Engineer: The target is a DsrE/DsrF-like family protein from Desulfoluna: MTAQQTPFALFAYRQEPGCFIHVLLNGLDLSDKGHPVKIVLEGPATTLLSELESLDAPLPALFKKASDLGLIDGYCLACATKLGAREGAEASGLAPLSDMSGHPSIARYVEKGYTVINF

The starting design is a 91-residue minibinder: DKLKEYALKSKKLIDELVKSASDEIIEDAADEALIEYPNKPTNIASWLVNRARYGFSEEYVLRKFKNMSEKIADEVFESVERIIEKAKKLQ

Predicted complex (target, then binder):
């Protein structure tokens, strides 16, 4: 049987660590269970990229694990720029997503068969 | 030193793909590979291929491979090759 696992695209919008940790936990859980996973940071969540090391455990370790597995697709370029988070985002090494007027397009994930979840 | 070899071979192939294919073809090939084979090596390879569209240094790629086992690094390299084959068919 071909393992056809529903792919998920998880959009992280909120900068609150309590919200962001659920994006990481669910992304890692889905990946561990064999689903393709892409995590996209947009809005205020883009500001977390410059603050990760100063956040309480376990968030920095969860982010590193997700990043090492290649789950974090990138960040919204327009949002990071508007919120003054561009430098920290660029330092993260993540891709600046801008395909929809400077923002990551949900449609691009949907058109490839991803189930999109907004956090 | 095998990890360094796999990293540099992967980067060379990916750089050649980025120079020869459109962003849309690169994205489609990476996503097709990942959805078809949703395993850890393919997920990493898919990410590397897409990330390369924005440029990455040799040092960055070496760092990504540094913590892999040799088996995983070999499988990531093989996954890169499959993505490139898919991209060629889409062109």
């Amino acid at each position: 049987m071909t393992a056809q696992q529903t792919p998920f695209a998880l959009f992280a919008y909120r900068q609150e660590p309590g919200c962001f940790i659920h994006v990481l936990l669910n992304g890692l859980d889905l990946s561990d269970k064999g689903h393709p996973v892409k995590i996209v940071l947009e809005g205020p969540a883009t500001t977390l990229l410059s603050e990760l090391e100063s956040l309480d455990a376990p968030l920095p370790a969860l982010f590193k694990k997700a990043s090492d597995l290649g789950l974090i697709d990138g960040y919204c370029l327009a949002c990071a720029t508007k919120l003054g988070a561009r430098e920290g985002a660029e330092a993260s090494g993540l891709a600046p997503l801008s395909d929809m007027s400077g923002h990551p397009s949900i449609a691009r994930y949907v058109e490839k068969g991803y189930t999109v979840i907004n956090f | 030193d095998k990890l360094k070899e796999y990293a540099l071979k992967s980067k060379k192939l990916i750089d050649e793909l980025v120079k020869s294919a459109s962003d849309e073809i690169i994205e489609d090939a990476a996503d097709e590979a990942l959805i078809e084979y949703p395993n850890k090596p393919t997920n990493i390879a898919s990410w590397l291929v897409n990330r390369a569209r924005y440029g990455f240094s040799e040092e960055y790629v070496l760092r990504k491979f540094k913590n892999m086992s040799e088996k995983i690094a070999d499988e990531v390299f093989e996954s890169v090759e499959r993505i490139i084959e898919k991209a060629k068919k889409l062109q």

Where do they meet?

Analyst: Binder helix 2 faces the target's basic K38, R108 and K112, along with P7 and P36. Helix 3 lies across target L69 to I72 and G93 to P96, and helix 4 also reaches the site. All structures and binding outcomes here are computed by a model, not measured.

Engineer: The first step is R51V, in helix 3. How does it fare?

Analyst: It ranks far lower. Binder R51 hydrogen-bonds to the backbone of target G93 and rests against A95. Valine is short and has no side-chain donor, which may explain why the variant has no reliably modelled pose.

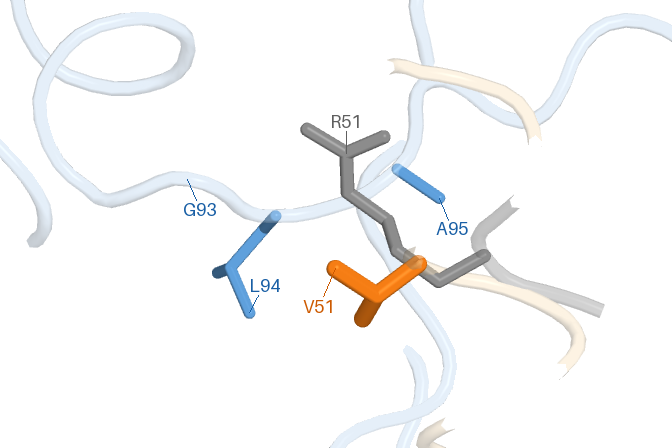
R51V near target G93, L94 and A95, with the old side chain gray, the new one orange and target residues blue. Dashes in these pictures mark polar contacts in a single prediction; the text counts only contacts that most of the models share.

Engineer: What about E27Y, in helix 2?

Analyst: Predicted affinity falls sharply. Binder E27 lies against target R108 and forms a salt bridge with it, whereas the tyrosine variant cannot be placed with confidence. Lost charge, added bulk or both could be responsible.

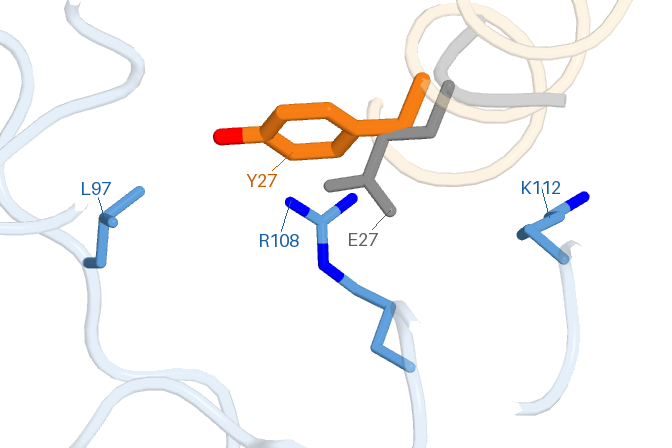
E27Y with target L97, R108 and K112.

Engineer: And Y60F, in helix 4?

Analyst: This is a far better predicted binder and becomes the incumbent. Binder Y60 hydrogen-bonds to the backbone of target G93, while phenylalanine packs against that glycine. Removing the hydroxyl plausibly lets the ring settle there without the cost of stripping water from a polar group.

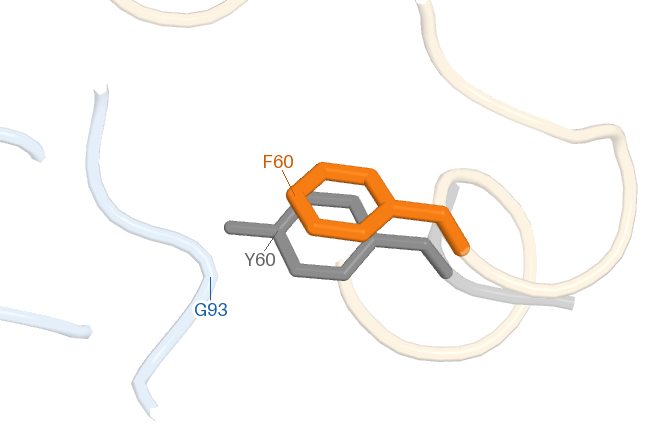
Y60F beside target G93.

Engineer: What does N43L/Y54F, both in helix 3, do on that background?

Analyst: The ranking hardly moves, so the incumbent stays. Binder N43 only grazes the target, and leucine makes a nonpolar contact with target L71. Either ring at binder position 54 covers target A95 and P96.

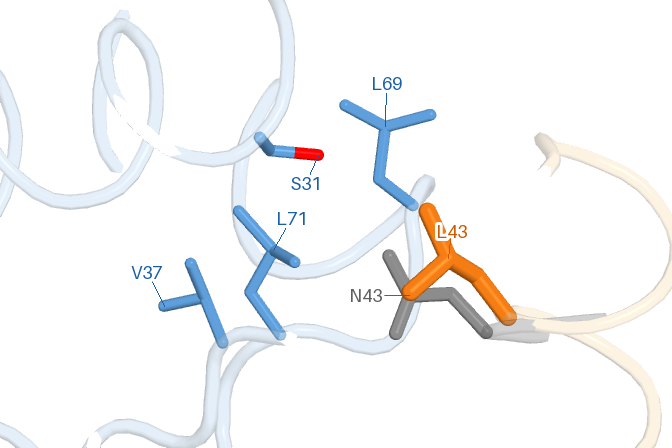
N43L among target S31, V37, L69 and L71.

Engineer: How about L34Y, in helix 2?

Analyst: It is predicted to impair binding. Tyrosine keeps leucine's contact with target P36, extends to V37 and K38, and hydrogen-bonds to the V37 backbone. Binder I35 also gains contact with target P36 and Y114. These additions don't explain the decline, and leucine stays.

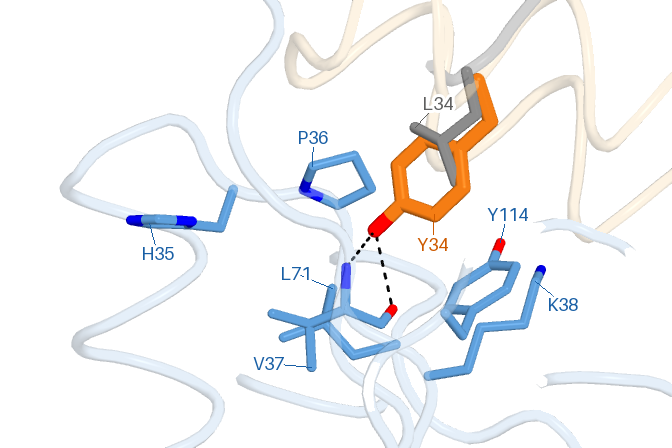
L34Y with target P36, V37, K38 and Y114.

Engineer: Next is I35R/F60Y, in helices 2 and 4.

Analyst: That pair ranks far below the incumbent. Binder position 35 trades packing against target P7 for a hydrogen bond to the K112 backbone, and binder D31 stops packing against that lysine. The restored Y60 only brushes target G93. Undoing Y60F could account for much of the drop, so the arginine's own effect is unclear.

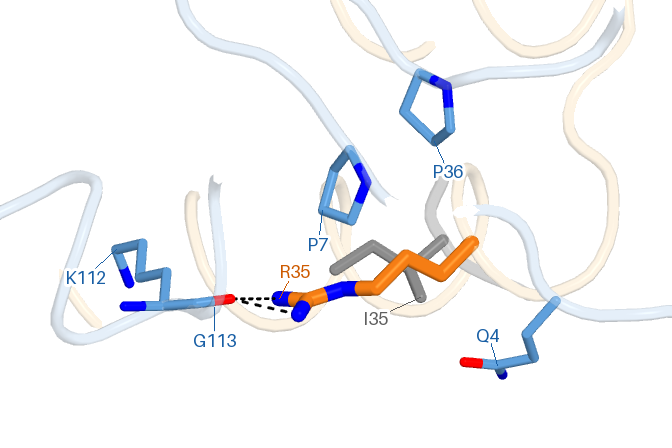
I35R near target P7, P36 and K112.

Engineer: What happens with I44V, in helix 3?

Analyst: It is predicted to be harmless, though it isn't carried forward. Both branched side chains touch target L69, suggesting that isoleucine's extra carbon is dispensable.

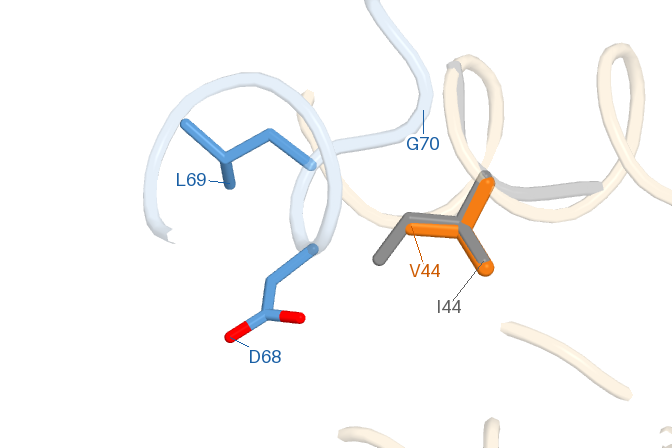
I44V beside target D68, L69 and G70.

Engineer: And Y54F by itself?

Analyst: Predicted affinity is essentially unchanged, and tyrosine stays. Phenylalanine preserves the packing against target A95 and P96, so the hydroxyl appears to add little on this nonpolar patch.

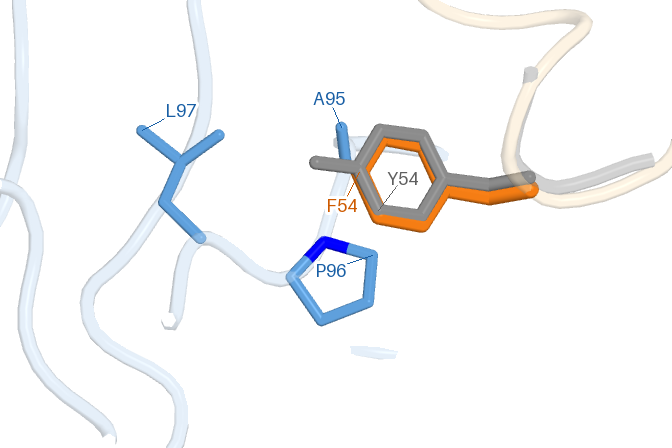
Y54F with target A95, P96 and L97.

Engineer: Back in helix 4, what does F60W do?

Analyst: It makes a much poorer predicted binder. Binder F60 sits against target G93, but tryptophan finds no lasting target contact. Its larger ring system probably doesn't fit the same space.

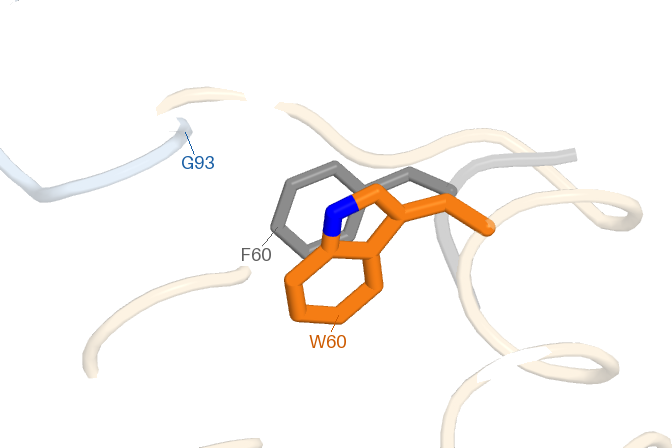
F60W near target G93.

Engineer: The next step is Y37N/F56W, both in binder loops.

Analyst: It ranks higher and becomes the incumbent, with F60 retained. Neither position holds a steady contact with the target before or after, so contacts don't explain the gain. An effect on the binder's own shape is possible, and neither mutation can be credited alone.

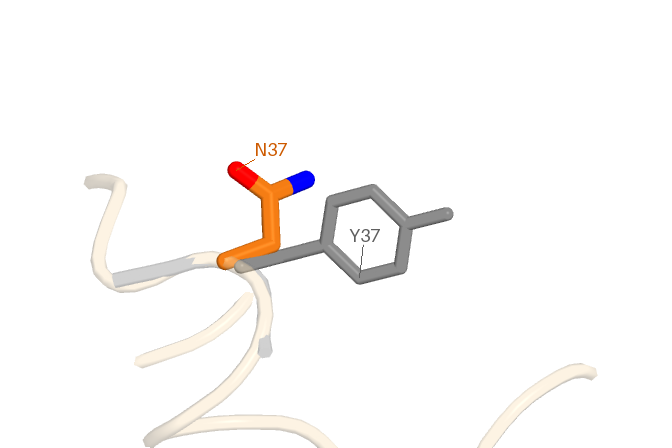
Y37N, with no target residue close enough to be drawn.

Engineer: What about P38I, in the loop after helix 2?

Analyst: Predicted affinity drops steeply. Isoleucine keeps proline's contacts with target G34 and P36 and adds Q5. Elsewhere, binder E27 gains a salt bridge to target K112, while binder I35 loses target P7. Proline restricts the backbone, so it may hold this loop in a shape that isoleucine cannot maintain.

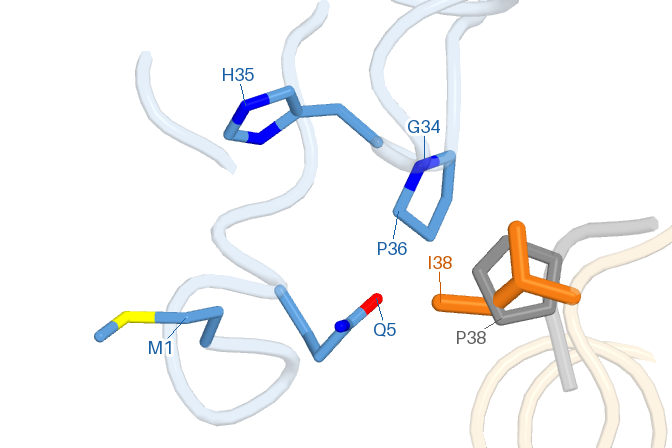
P38I with target Q5, G34 and P36.

Engineer: How does N43W do, in helix 3?

Analyst: It is predicted to be very harmful. Asparagine skims target S31 and L69 to L71, whereas tryptophan presses against S31 and L69. It may be too bulky to sit comfortably there.

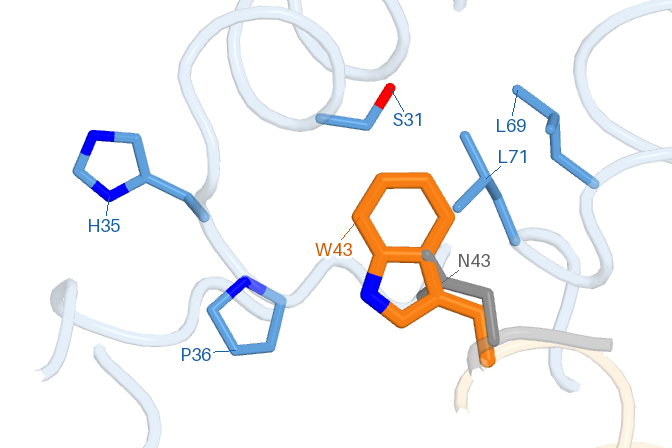
N43W among target S31, P36, L69 and L71.

Engineer: And D31F/R51E, across helices 2 and 3?

Analyst: This ranks far lower, and no dependable pose emerges. In the incumbent, binder D31 forms salt bridges with target K38 and K112 and a hydrogen bond with Y114, which phenylalanine cannot supply. Nor can glutamate replace binder R51 as a donor to the target G93 backbone. Either loss could matter, and this step doesn't separate them.

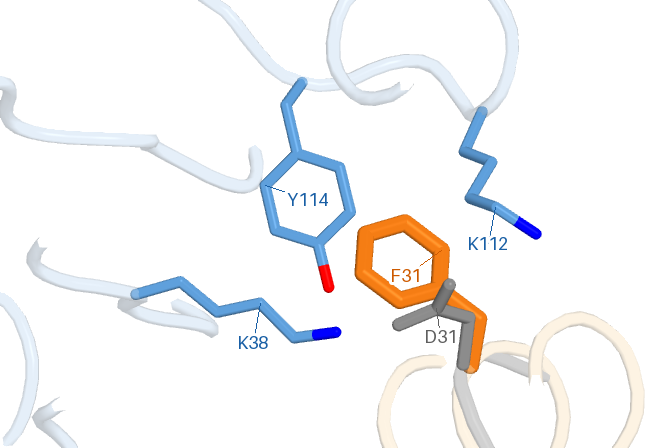
D31F laid onto the earlier design's pose, with target K38, K112 and Y114.

Engineer: What does N43Q give?

Analyst: It is predicted to improve binding, and it joins the incumbent. Where asparagine makes only glancing contact, glutamine hydrogen-bonds to the backbone of target V37 and G70 and lies against L71. Its extra methylene seems to bring the amide within reach.

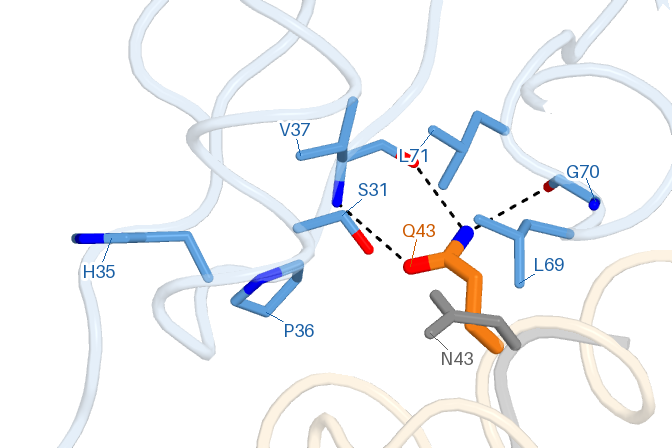
N43Q with target V37, G70 and L71.

Engineer: Then E27T/Q43F, in helices 2 and 3?

Analyst: It ranks about level with the incumbent, which stays. Binder position 27 exchanges its salt bridge with target R108 for a hydrogen bond to K112. Binder F43 gives up glutamine's hydrogen bonds but contacts target S31, P36, V37 and L71, and binder I35 gains target P36. Packing may substitute for polar bonding, or one mutation may offset the other.

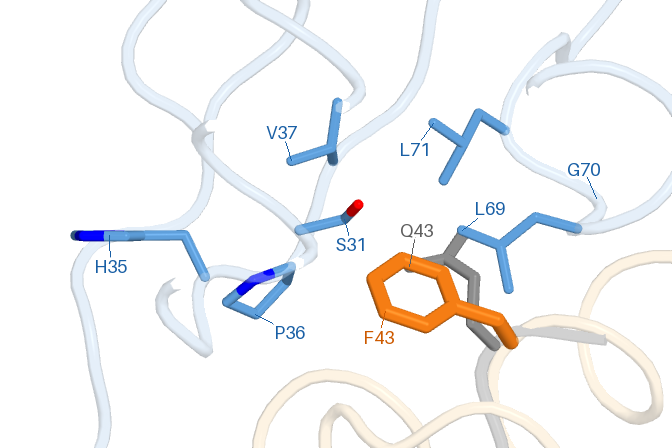
Q43F among target S31, P36, V37 and L71.

Engineer: What about D28E/D31L, both in helix 2?

Analyst: The result is a poorer predicted binder. Binder position 28 loses its salt bridge to target K112. Binder L31 touches target P7, K112 and Y114, but lacks aspartate's salt bridges and hydrogen bond.

The changes spread: binder I35 loses target P7, and binder P38 loses target P36. Binder Q43 swaps its bond to target V37 for one to S31, and binder E27 pairs with target K112. Lost charge pairing at positions 28 and 31 is a plausible cause, though neither mutation is isolated.

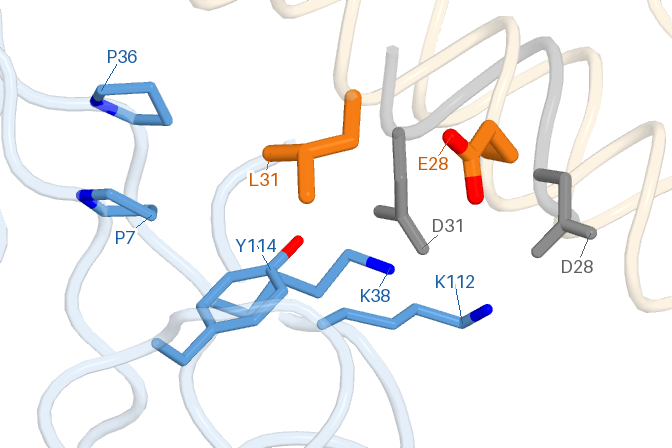
D28E/D31L with target P7, K38, K112 and Y114.

Engineer: Which design ranks highest overall?

Analyst: The one carrying Y37N/N43Q/F56W/Y60F, which ranks far above the start and has a confidently predicted interface: DKLKEYALKSKKLIDELVKSASDEIIEDAADEALIENPNKPTQIASWLVNRARYGWSEEFVLRKFKNMSEKIADEVFESVERIIEKAKKLQ

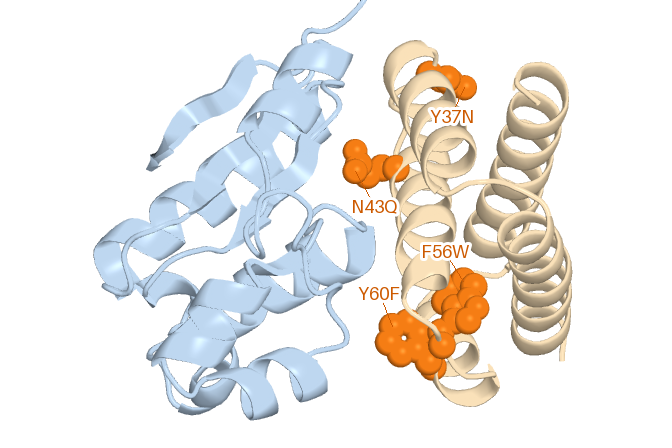
The whole final complex, with the target pale blue, the binder pale orange and side chains that differ from the start as orange spheres.

Engineer: So what does this target want from a binder?

Analyst: The predictions favor an acidic helix 2, with binder E27, D28 and D31 facing target R108, K112 and K38, although T27 is tolerated alongside F43. They also favor side chains that reach the target's backbone: binder Q43 to target V37 and G70, and binder R51 to target G93. Binder W47 bonds similarly to target I72, but is never varied.

For packing, the preferred binder residues are leucine at 34, proline at 38 and phenylalanine at 60, with I35 retained against target P7. Isoleucine or valine serves at 44, and tyrosine or phenylalanine at 54. Binder N37 and W56 are favored as a pair, without steady target contact.

The predictions argue against tyrosine at binder positions 27, 34 or 60, tryptophan at 43 or 60, isoleucine at 38 and valine at 51. The paired mutations that make position 31 nonpolar also rank lower. Added contacts alone are a poor guide here, since several variants gain them while predicted affinity falls.